Q: The target is a putative oxidoreductase from Mycobacteriales, possibly one domain of it, with this sequence: MIDVNLTGAWHTAKAAIPHLKDRGRGGSIIFINSTGGLTGVENIGHYVAAKHGLVGLMRSLALELASDRIRVNSVHPGSVDTDMIQNEATYAIFAPDLHEGARNRESLAVRFQSANALPIPWMEPRDISNAVLWLASEESRNMTGVALPVDAGQMAK
The binder is a 63-residue miniprotein, and its starting sequence is: MVNLDDYDVLGVQPKGDKTYSFFYNSETGKIIVTDSDDDDEIIDELDNLEEFLDFLDELLRNL

The predicted pose of the binder on its target:
């Protein structure tokens, strides 16, 4: 588990790096991580460990590649409206006090919202995609080594 | 064959043991998508930033 996720990300980044250096025009490398890379999450410690390891990798690469103007950052999504969270297994985790017939998107929205500071239950994929685009763009040209939460304020609580 | 010197690199997106590289041409607004695990084979060409965002949205749906 840790070897596949972390080693895979490292290997892939190392494949792109010589190419970026040879172009001499800088670049932007962006890891998609999760809030689980910044804080603990019960019962999935091996995933949390792998996600935290990616933060360390991101920071090391940011320093190593800075002289080439290659920036390295990570985005840390909270709950995003996808089939990853919109399912009965996830619903049972967030609302174990509700019987199965009462667990649905609407009743779970209340529970997901309680984890956030902004009054929303989840984000859309586009909310994360926009952060990735911004970190890829020249508007973020002086940002490197940043672990950027896009989490409706979850990590600030 | 894609000449990588014609494009800026937007980023590398790891997903499991696979990543995608995106090469943005600021003069045309086009983005070449390659699969880093298949010798940088071109898997898509995106005409604009909206298509790039749509590509990313789909990647995020499968995380």
């Amino acid at each position: 588990m840790i070897d596949v996720n972390l080693t895979g990300a490292w290997h892939t980044a190392k494949a792109a790096i010589p190419h970026l250096k040879d172009r001499g025009r800088g670049g932007s490398i962006i890891f998609i991580n999760s809030t689980g890379g910044l804080t603990g999450v019960e019962n999935i410690g091996h995933y949390v460990a792998a996600k935290h390891g990616l933060v360390g990798l991101m920071r090391s690469l940011a320093l190593e590649l800075a002289s080439d103007r290659i920036r390295v950052n990570s985005v840390h999504p909270g709950s995003v409206d996808t089939d990853m969270i919109q399912n009965e297994a996830t619903y049972a985790i967030f609302a174990p006090d509700l019987h199965e017939g009462a667990r649905n998107r609407e009743s779970l929205a209340v529970r997901f919202q309680s984890a956030n500071a902004l009054p929303i239950p989840w984000m859309e994929p586009r909310d994360i995609s926009n952060a990735v685009l911004w970190l890829a763009s020249e508007e973020s040209r002086n940002m490197t080594g940043v672990a950027l939460p896009v989490d409706a304020g979850q990590m600030a609580k | 064959m894609v000449n990588l010197d014609d494009y800026d690199v937007l980023g590398v997106q790891p997903k499991g043991d696979k990543t995608y590289s995106f090469f943005y041409n600021s003069e045309t607004g086009k983005i070449i998508v390659t699969d880093s695990d298949d010798d940088d084979e071109i898997i898509d060409e995106l005409d604009n930033l909206e298509e790039f965002l749509d590509f990313l949205d789909e990647l995020l749906r499968n995380l």
Where do the two meet?

A: Everything here, poses and outcomes alike, is computed; no assay stands behind it. In the model, the binder's first strand pairs with the target strand running from G27 to I32. Beside that strand lies a basic patch, H19, R23 and R25. The binder's helix lies against the target's P125 to A136 stretch, where R126 offers charge and I128, V132 and L133 offer greasy surface. The starting binder is the first reference, and a variant replaces it only if predicted to be better.

Q: Take V9->L and L53->K together. V9, in the first strand, packs against the target's L20 and R23; L53, on the helix, packs against R126, S129 and L133. Is the pair predicted to be harmful or helpful to the complex?

A: Harmful, by a large margin, so the reference stays. The model finds no reliable placement for either new side chain. Lysine would bring positive charge towards R126, a possible cost, but the two mutations can't be separated here.

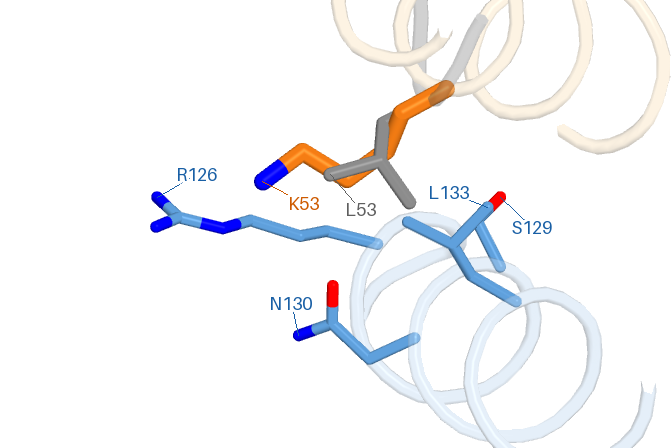
L53->K on the binder, with the old side chain gray, the new one orange, and target residues R126, S129, N130 and L133 blue. Each close-up shows one of several predicted models, with close polar atoms joined by dashes; the description keeps to bonds found in a majority of the models.

Q: Next, K15->F with T19->V. K15, in the first strand, has no steady target contact, and T19, in the second strand, packs on the target's T12. Does the pair make this a better binder by prediction?

A: No, it's predicted to be no different, and the reference stays. F15 now lies against I32, and V19 keeps the T12 contact. Nearby, V12 gains backbone pairing with I30, while L4 loses H19. Those changes may simply offset one another.

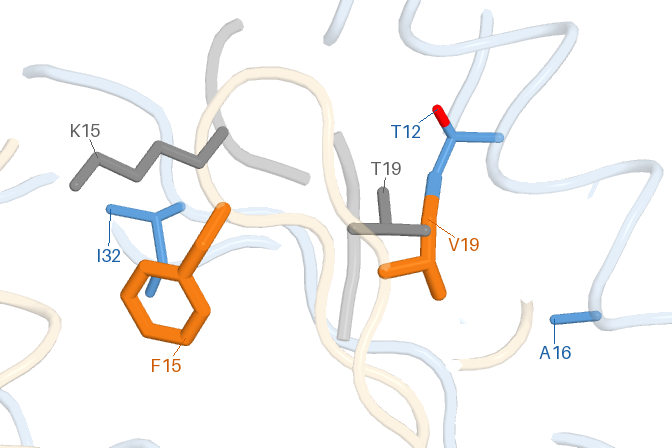
T19->V and K15->F on the binder, shown with target residues T12, A16 and I32.

Q: Now Q13->M, again with T19->V. Q13, in the first strand, only grazes the target's I30 and I32, while T19 packs on T12. What is the predicted verdict: a help, a hindrance, or neither?

A: Neither, really; the reference stays. M13 packs more fully on I32, as a nonpolar side chain might, and V19 still meets T12. But G11 loses its backbone pairing with S28 and L4 loses H19, which may cancel the gain.

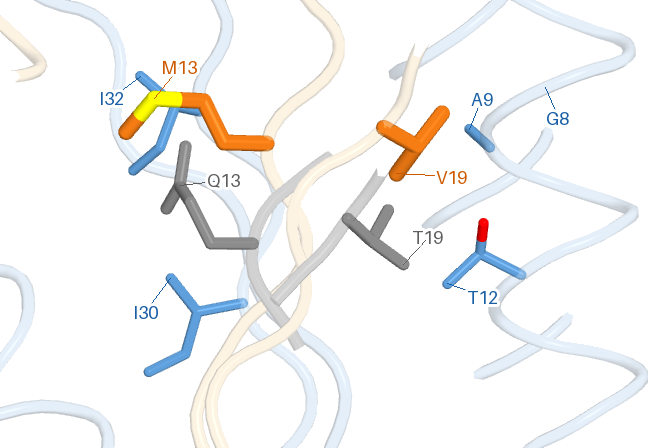
Q13->M and T19->V on the binder, shown with target residues G8, A9, T12, I30 and I32.

Q: Consider L10->E plus L63->Q. L10, in the first strand, packs on the target's A136; L63, in the tail, lightly touches I32 and M84. Does the variant lose or gain predicted affinity relative to the reference?

A: Neither gain nor loss is predicted, so the reference stays. E10 packs on A16, with backbone pairing to S28 and I30, and Q63 keeps only a light touch on M84. Against that, L4 loses H19 and Y7 loses its backbone bond to R23, so the new pairing may be offset.

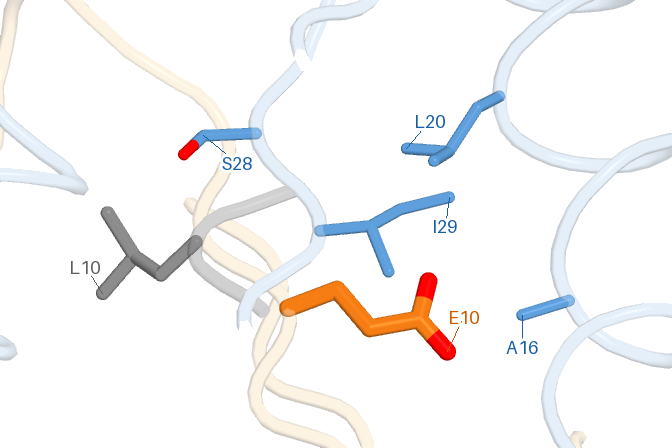
L10->E on the binder, with the old binder laid onto the new pose, near target residues A16, L20, S28 and I29.

Q: Keep L63->Q, but pair it with G11->V. G11, in the first strand, has backbone pairing with the target's S28, and L63 grazes I32 and M84. Is this pair predicted to be harmful or helpful?

A: Helpful, and this variant becomes the reference. The pose shifts: V11 packs on I30, I32 and V132, D8 takes up the pairing with S28, and D5 bonds to H19. A likely reason is that valine offers a nonpolar side chain where glycine has none, though L63->Q came along and its share is unknown.

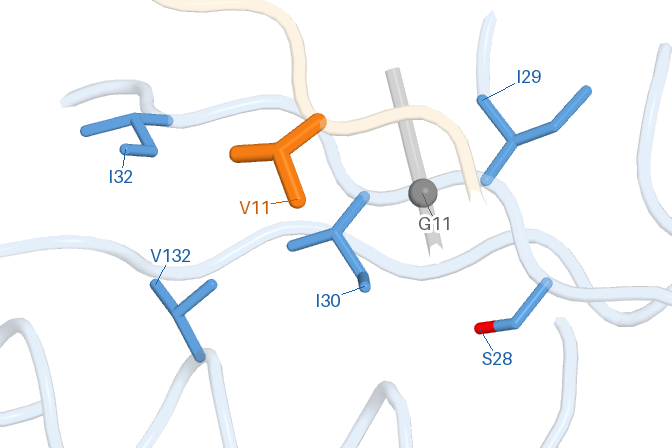
G11->V on the binder, shown with target residues S28, I29, I30, I32 and V132.

Q: On that reference, three mutations: D8->H, L53->E and R61->N. D8, in the first strand, pairs through its backbone with the target's S28. On the helix, L53 packs on R126, S129 and L133, and R61 packs on P125 and forms a salt bridge with E124. Does this make a better binder by prediction?

A: No, a worse one, so the reference stays. H8 keeps the S28 pairing and packs on R23. E53 gains a salt bridge with R126 and still packs on S129 and L133. N61 gives up E124 for contacts with T82 and D83. The lost E124 salt bridge may hurt, but the blame can't be divided among three mutations.

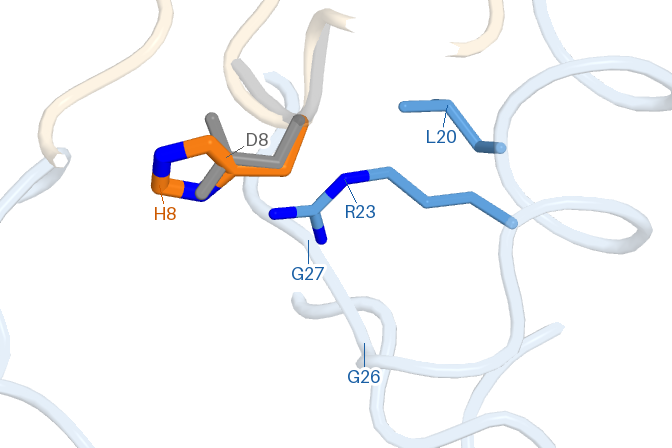
D8->H on the binder, shown with target residues L20, R23, G26 and G27.

Q: K15->F again, this time alone. K15 still has no steady contact with the target. A help, a hindrance, or neither, according to the prediction?

A: Neither, really, and the reference stays. F15 makes only a light touch on I32. D8 gains a salt bridge with R23 but loses its pairing with S28. With so little contact of its own, the ring may have little to add in this setting.

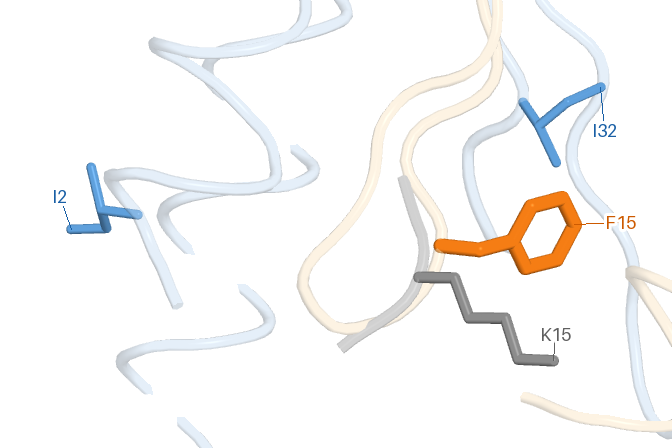
K15->F on the binder, shown with target residues I2 and I32.

Q: L10->E returns alone too. L10 now packs on the target's T12 and I29, with backbone pairing to S28 and I30. Does the variant lose or gain predicted affinity relative to the reference?

A: It gains predicted affinity and becomes the reference. In a shifted pose, E10 packs on A16 and I29 and keeps both backbone pairings, while D8 forms a salt bridge with R23. Added negative charge probably suits this basic patch. The same mutation was neutral beside G11, so its value seems to depend on the setting.

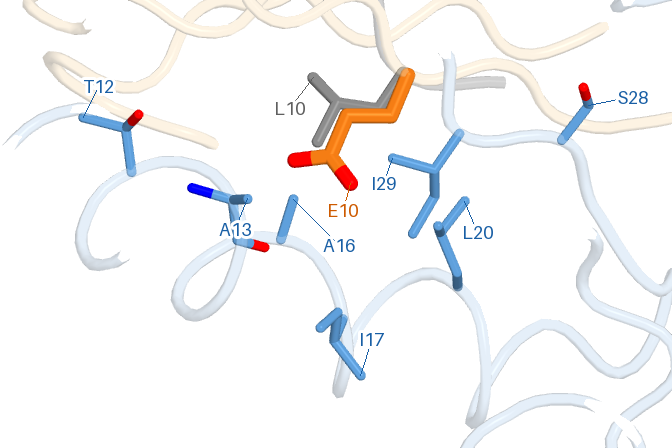
L10->E on the binder, shown with target residues T12, A13, A16, I17, L20, S28 and I29.

Q: Now F52->I by itself. F52, on the helix, packs on the target's L133. Is the mutation predicted to be harmful or helpful to the complex?

A: Harmful, so the reference stays. I52 hardly reaches L133, and T19 loses its hydrogen bond to T12. The smaller side chain probably covers less of the greasy surface than phenylalanine does.

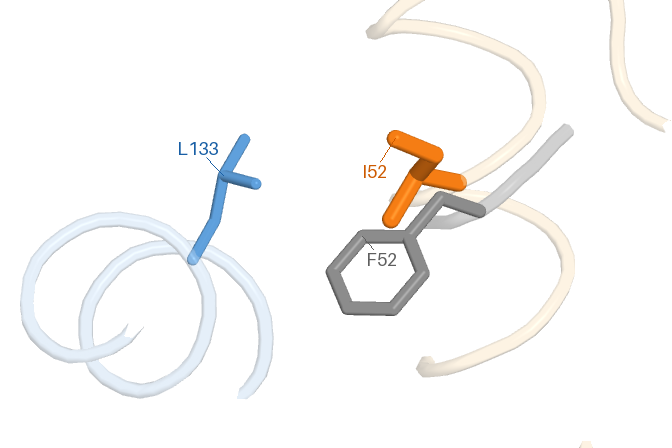
F52->I on the binder, shown with target residue L133.

Q: Three at once: V9->L, L53->K and L60->F. V9 packs on the target's A136; L53 packs on R126, S129 and L133; L60, further along the helix, packs on I32, P125, I128 and S129. Does this make a better binder by prediction?

A: No, a far worse one, and the reference stays. L9 reaches S28, I30 and A136. K53 sits near the like-charged R126, yet packs on it and L133 and bonds to N130. F60 keeps I32, P125 and I128. These contacts don't explain so large a drop, and the variant doesn't show which mutation causes it.

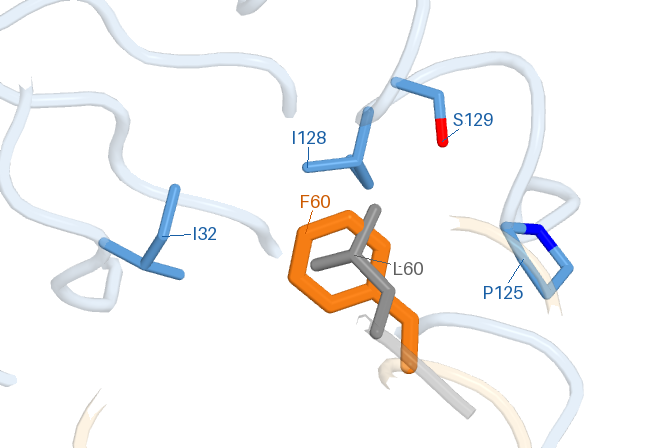
L60->F on the binder, shown with target residues I32, P125, I128 and S129.

Q: D5->W, alone. D5 sits in the opening loop, with a backbone hydrogen bond to the target's R25. What is the predicted verdict: a help, a hindrance, or neither?

A: Neither, really; the reference stays. W5 packs on L133 and A136, and Y7 now packs on R25. The new nonpolar contact may be paid for by the lost backbone bond.

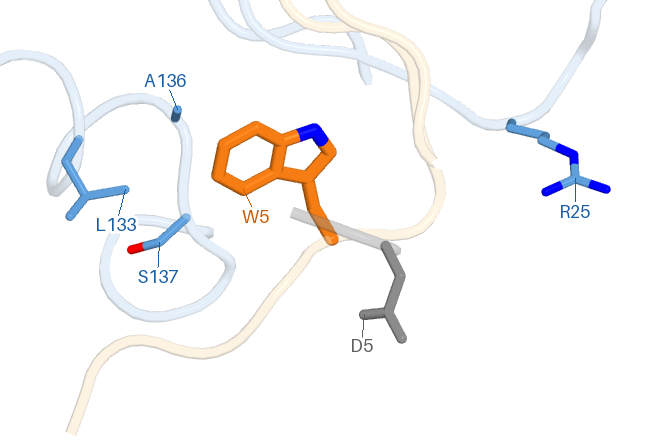
D5->W on the binder, shown with target residues R25, L133, A136 and S137.

Q: V12->I, also alone. V12, in the middle of the first strand, packs on the target's A9 and F31 and pairs through its backbone with I30 and I32. Does the variant lose or gain predicted affinity relative to the reference?

A: It loses predicted affinity, so the reference stays. I12 keeps all those contacts and adds A13, while T19 loses its hydrogen bond to T12. The extra bulk may fit poorly, but the contacts offer no firm explanation.

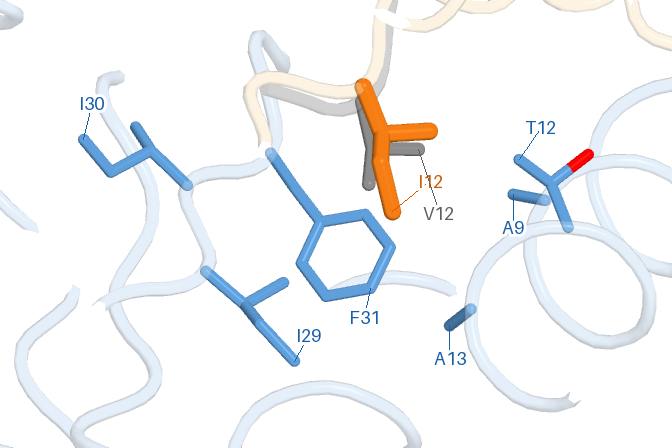
V12->I on the binder, shown with target residues A9, T12, A13, I29, I30 and F31.

Q: Another triple: Q13->M, P14->V and L53->K. Q13 grazes the target's I32. P14, also in the first strand, packs on I32 and has a backbone bond to K51. L53 packs on R126, S129 and L133. Is the set predicted to be harmful or helpful?

A: Helpful, and it becomes the reference. The pose shifts. M13 packs on I32, while V14 packs on A9, A13 and F31 and pairs with I30 and I32. K53 sits near R126 but packs on it and L133 and bonds to N130. D8 loses its salt bridge with R23, while L4 and Y7 gain backbone bonds there. The added nonpolar contact along the strand is a plausible reason, though no single mutation can claim the gain.

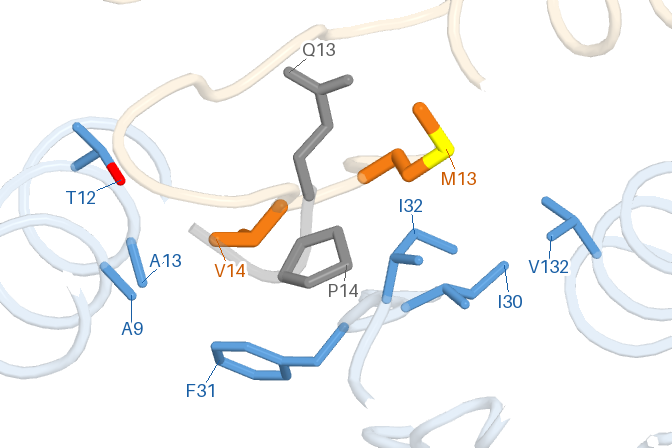
P14->V and Q13->M on the binder, with the old binder laid onto the new pose, near target residues A9, T12, A13, I30, F31, I32 and V132.

Q: From there, D8->H with K53->R. D8 now only grazes the target's R23 and R25; K53 packs on R126 and L133 and bonds to N130. Does this make a better binder by prediction?

A: No, a worse one, and the reference stays. H8 packs on R25, and R53 reproduces K53's contacts. Losing aspartate's negative charge beside two arginines may be the cost, but the pair leaves that unproven.

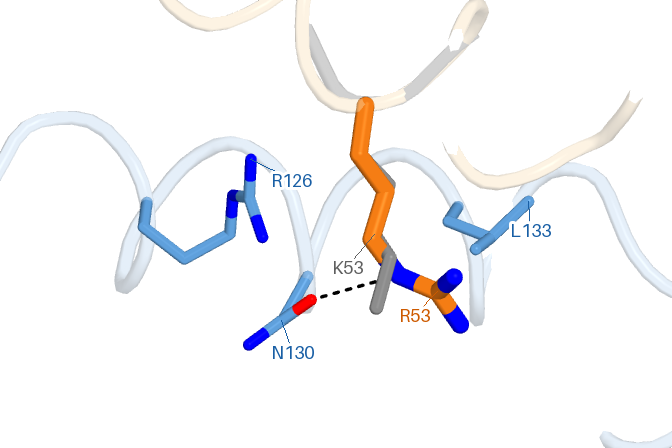
K53->R on the binder, shown with target residues R126, N130 and L133.

Q: F23->Y, E50->T and K53->Q. F23, in the second strand, packs on the target's H19 and R23; E50, on the helix, has a salt bridge with R126; K53 packs on R126 and L133 and bonds to N130. A help, a hindrance, or neither, by prediction?

A: A hindrance, so the reference stays. Y23 keeps its packing and adds a hydrogen bond to H19, and Q53 bonds to both S129 and N130. T50 has no steady contact. The lost salt bridge with R126 is a likely contributor, though the three mutations are not separated.

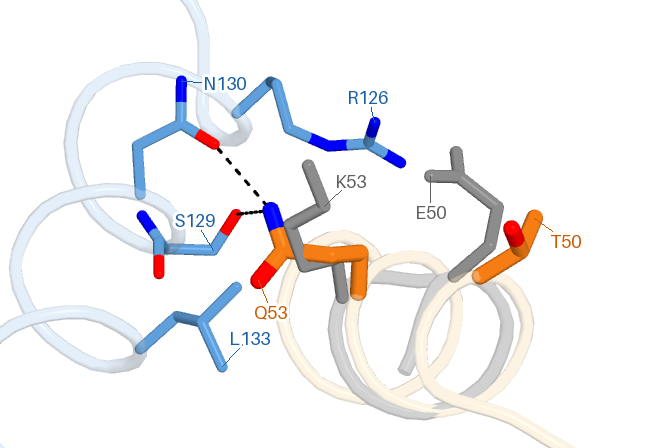
K53->Q and E50->T on the binder, shown with target residues R126, S129, N130 and L133.

Q: V14->E with L60->F. V14 packs on the target's A9, A13 and F31 and pairs with I30 and I32; L60 packs on P125, I128 and S129. Does the variant lose or gain predicted affinity relative to the reference?

A: It loses a great deal of predicted affinity, and the reference stays. The pose shifts: E14 packs on N5 and forms a salt bridge with K51, but its former packing and backbone pairing are gone. F60 packs on I32, P125 and I128. A charged side chain probably suits that nonpolar stretch badly, though this pair alone doesn't prove it.

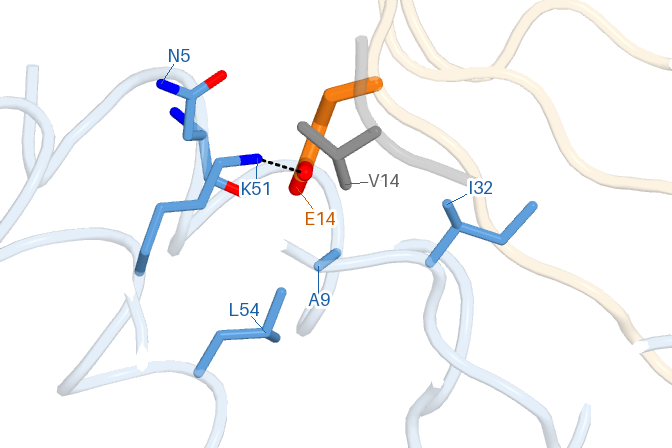
V14->E on the binder, with the old binder laid onto the new pose, near target residues N5, A9, I32, K51 and L54.

Q: L60->F once more, now with K15->F. L60 packs on the target's P125, I128 and S129, and K15 now packs on I32. Is the pair predicted to be harmful or helpful?

A: Helpful, and it becomes the reference. F60 keeps L60's contacts and adds I32 and V132, F15 stays on I32, and M13 picks up V132. The larger nonpolar surface is the likely reason, with the credit shared between the two mutations.

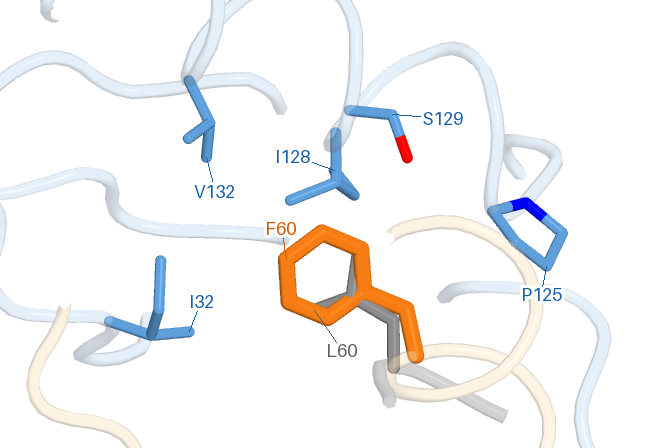
L60->F on the binder, shown with target residues I32, P125, I128, S129 and V132.

Q: D8->F, F15->K and F52->L. D8 grazes the target's R23 and R25, F15 packs on I32, and F52 packs on L133. Does this make a better binder by prediction?

A: No, a far worse one, and the reference stays. F8 packs on L133 and A136, K15 still packs on I32, and L52 barely meets L133. L4 and Y7 lose their backbone bonds to R23 and R25. Weaker contact at L133 and lost negative charge near the arginines may both contribute, but the shares are unknown.

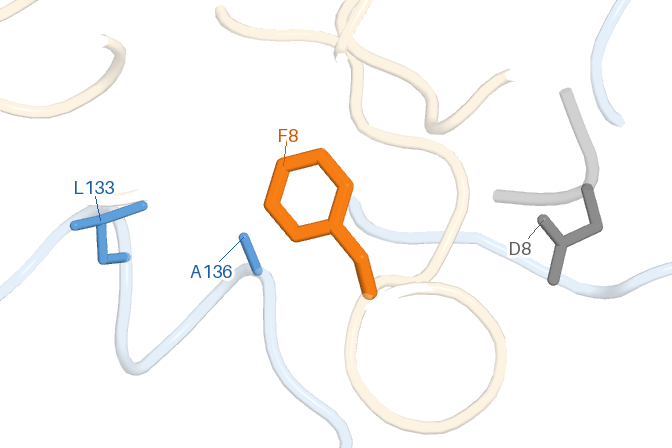
D8->F on the binder, with the old binder laid onto the new pose, near target residues L133 and A136.

Q: Which design is the overall best, and how does it differ from the start?

A: It is the variant with F15 and F60, predicted to be far better than the start. It carries L10->E, G11->V, Q13->M, P14->V, K15->F, L53->K, L60->F and L63->Q. Its sequence is: MVNLDDYDVEVVMVFGDKTYSFFYNSETGKIIVTDSDDDDEIIDELDNLEEFKDFLDELFRNQ

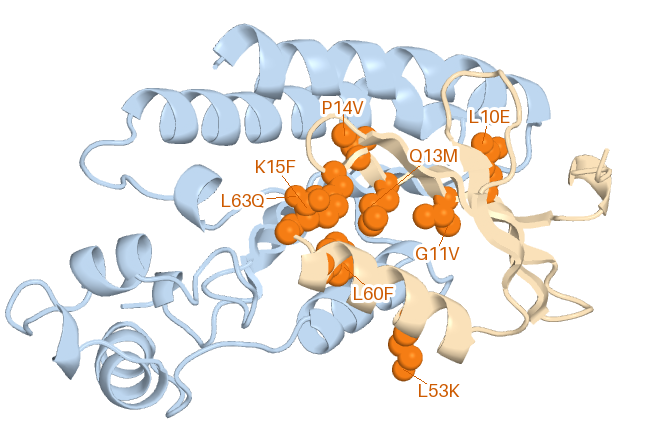
The whole final complex, with the target pale blue, the binder pale orange, and the side chains that differ from the start as orange spheres.

Q: So what does this target want from a binder?

A: Along the first strand, the predictions favor nonpolar side chains at 11 to 15 that lie against the target's sheet while the backbone pairs with S28, I30 and I32. V12 is best left as valine, since isoleucine alone is predicted to be worse. At 14, valine looks suitable and glutamate risky, though both arrived with other mutations. F15 adds nothing clear alone, but belongs to a favorable pair with F60.

Near H19, R23 and R25, acidic side chains look useful. E10 helps by itself once V11 and Q63 are in place, and in the final model it forms a salt bridge with R23. Keeping D8 is the cautious choice, because every variant that replaces it is predicted to be worse, always with other mutations present.

On the helix, F52 should stay aromatic to cover L133. F60 suits the greasy pocket formed by I32, P125, I128 and V132, although it also appears in two poor combinations. E50, D54 and D57 all form salt bridges with R126 and look worth keeping. Position 53 is less settled: lysine appears in the best design despite R126 nearby, but also in two very poor variants. Both of those carry V9->L, which makes that mutation a suspect to avoid, not a proven culprit.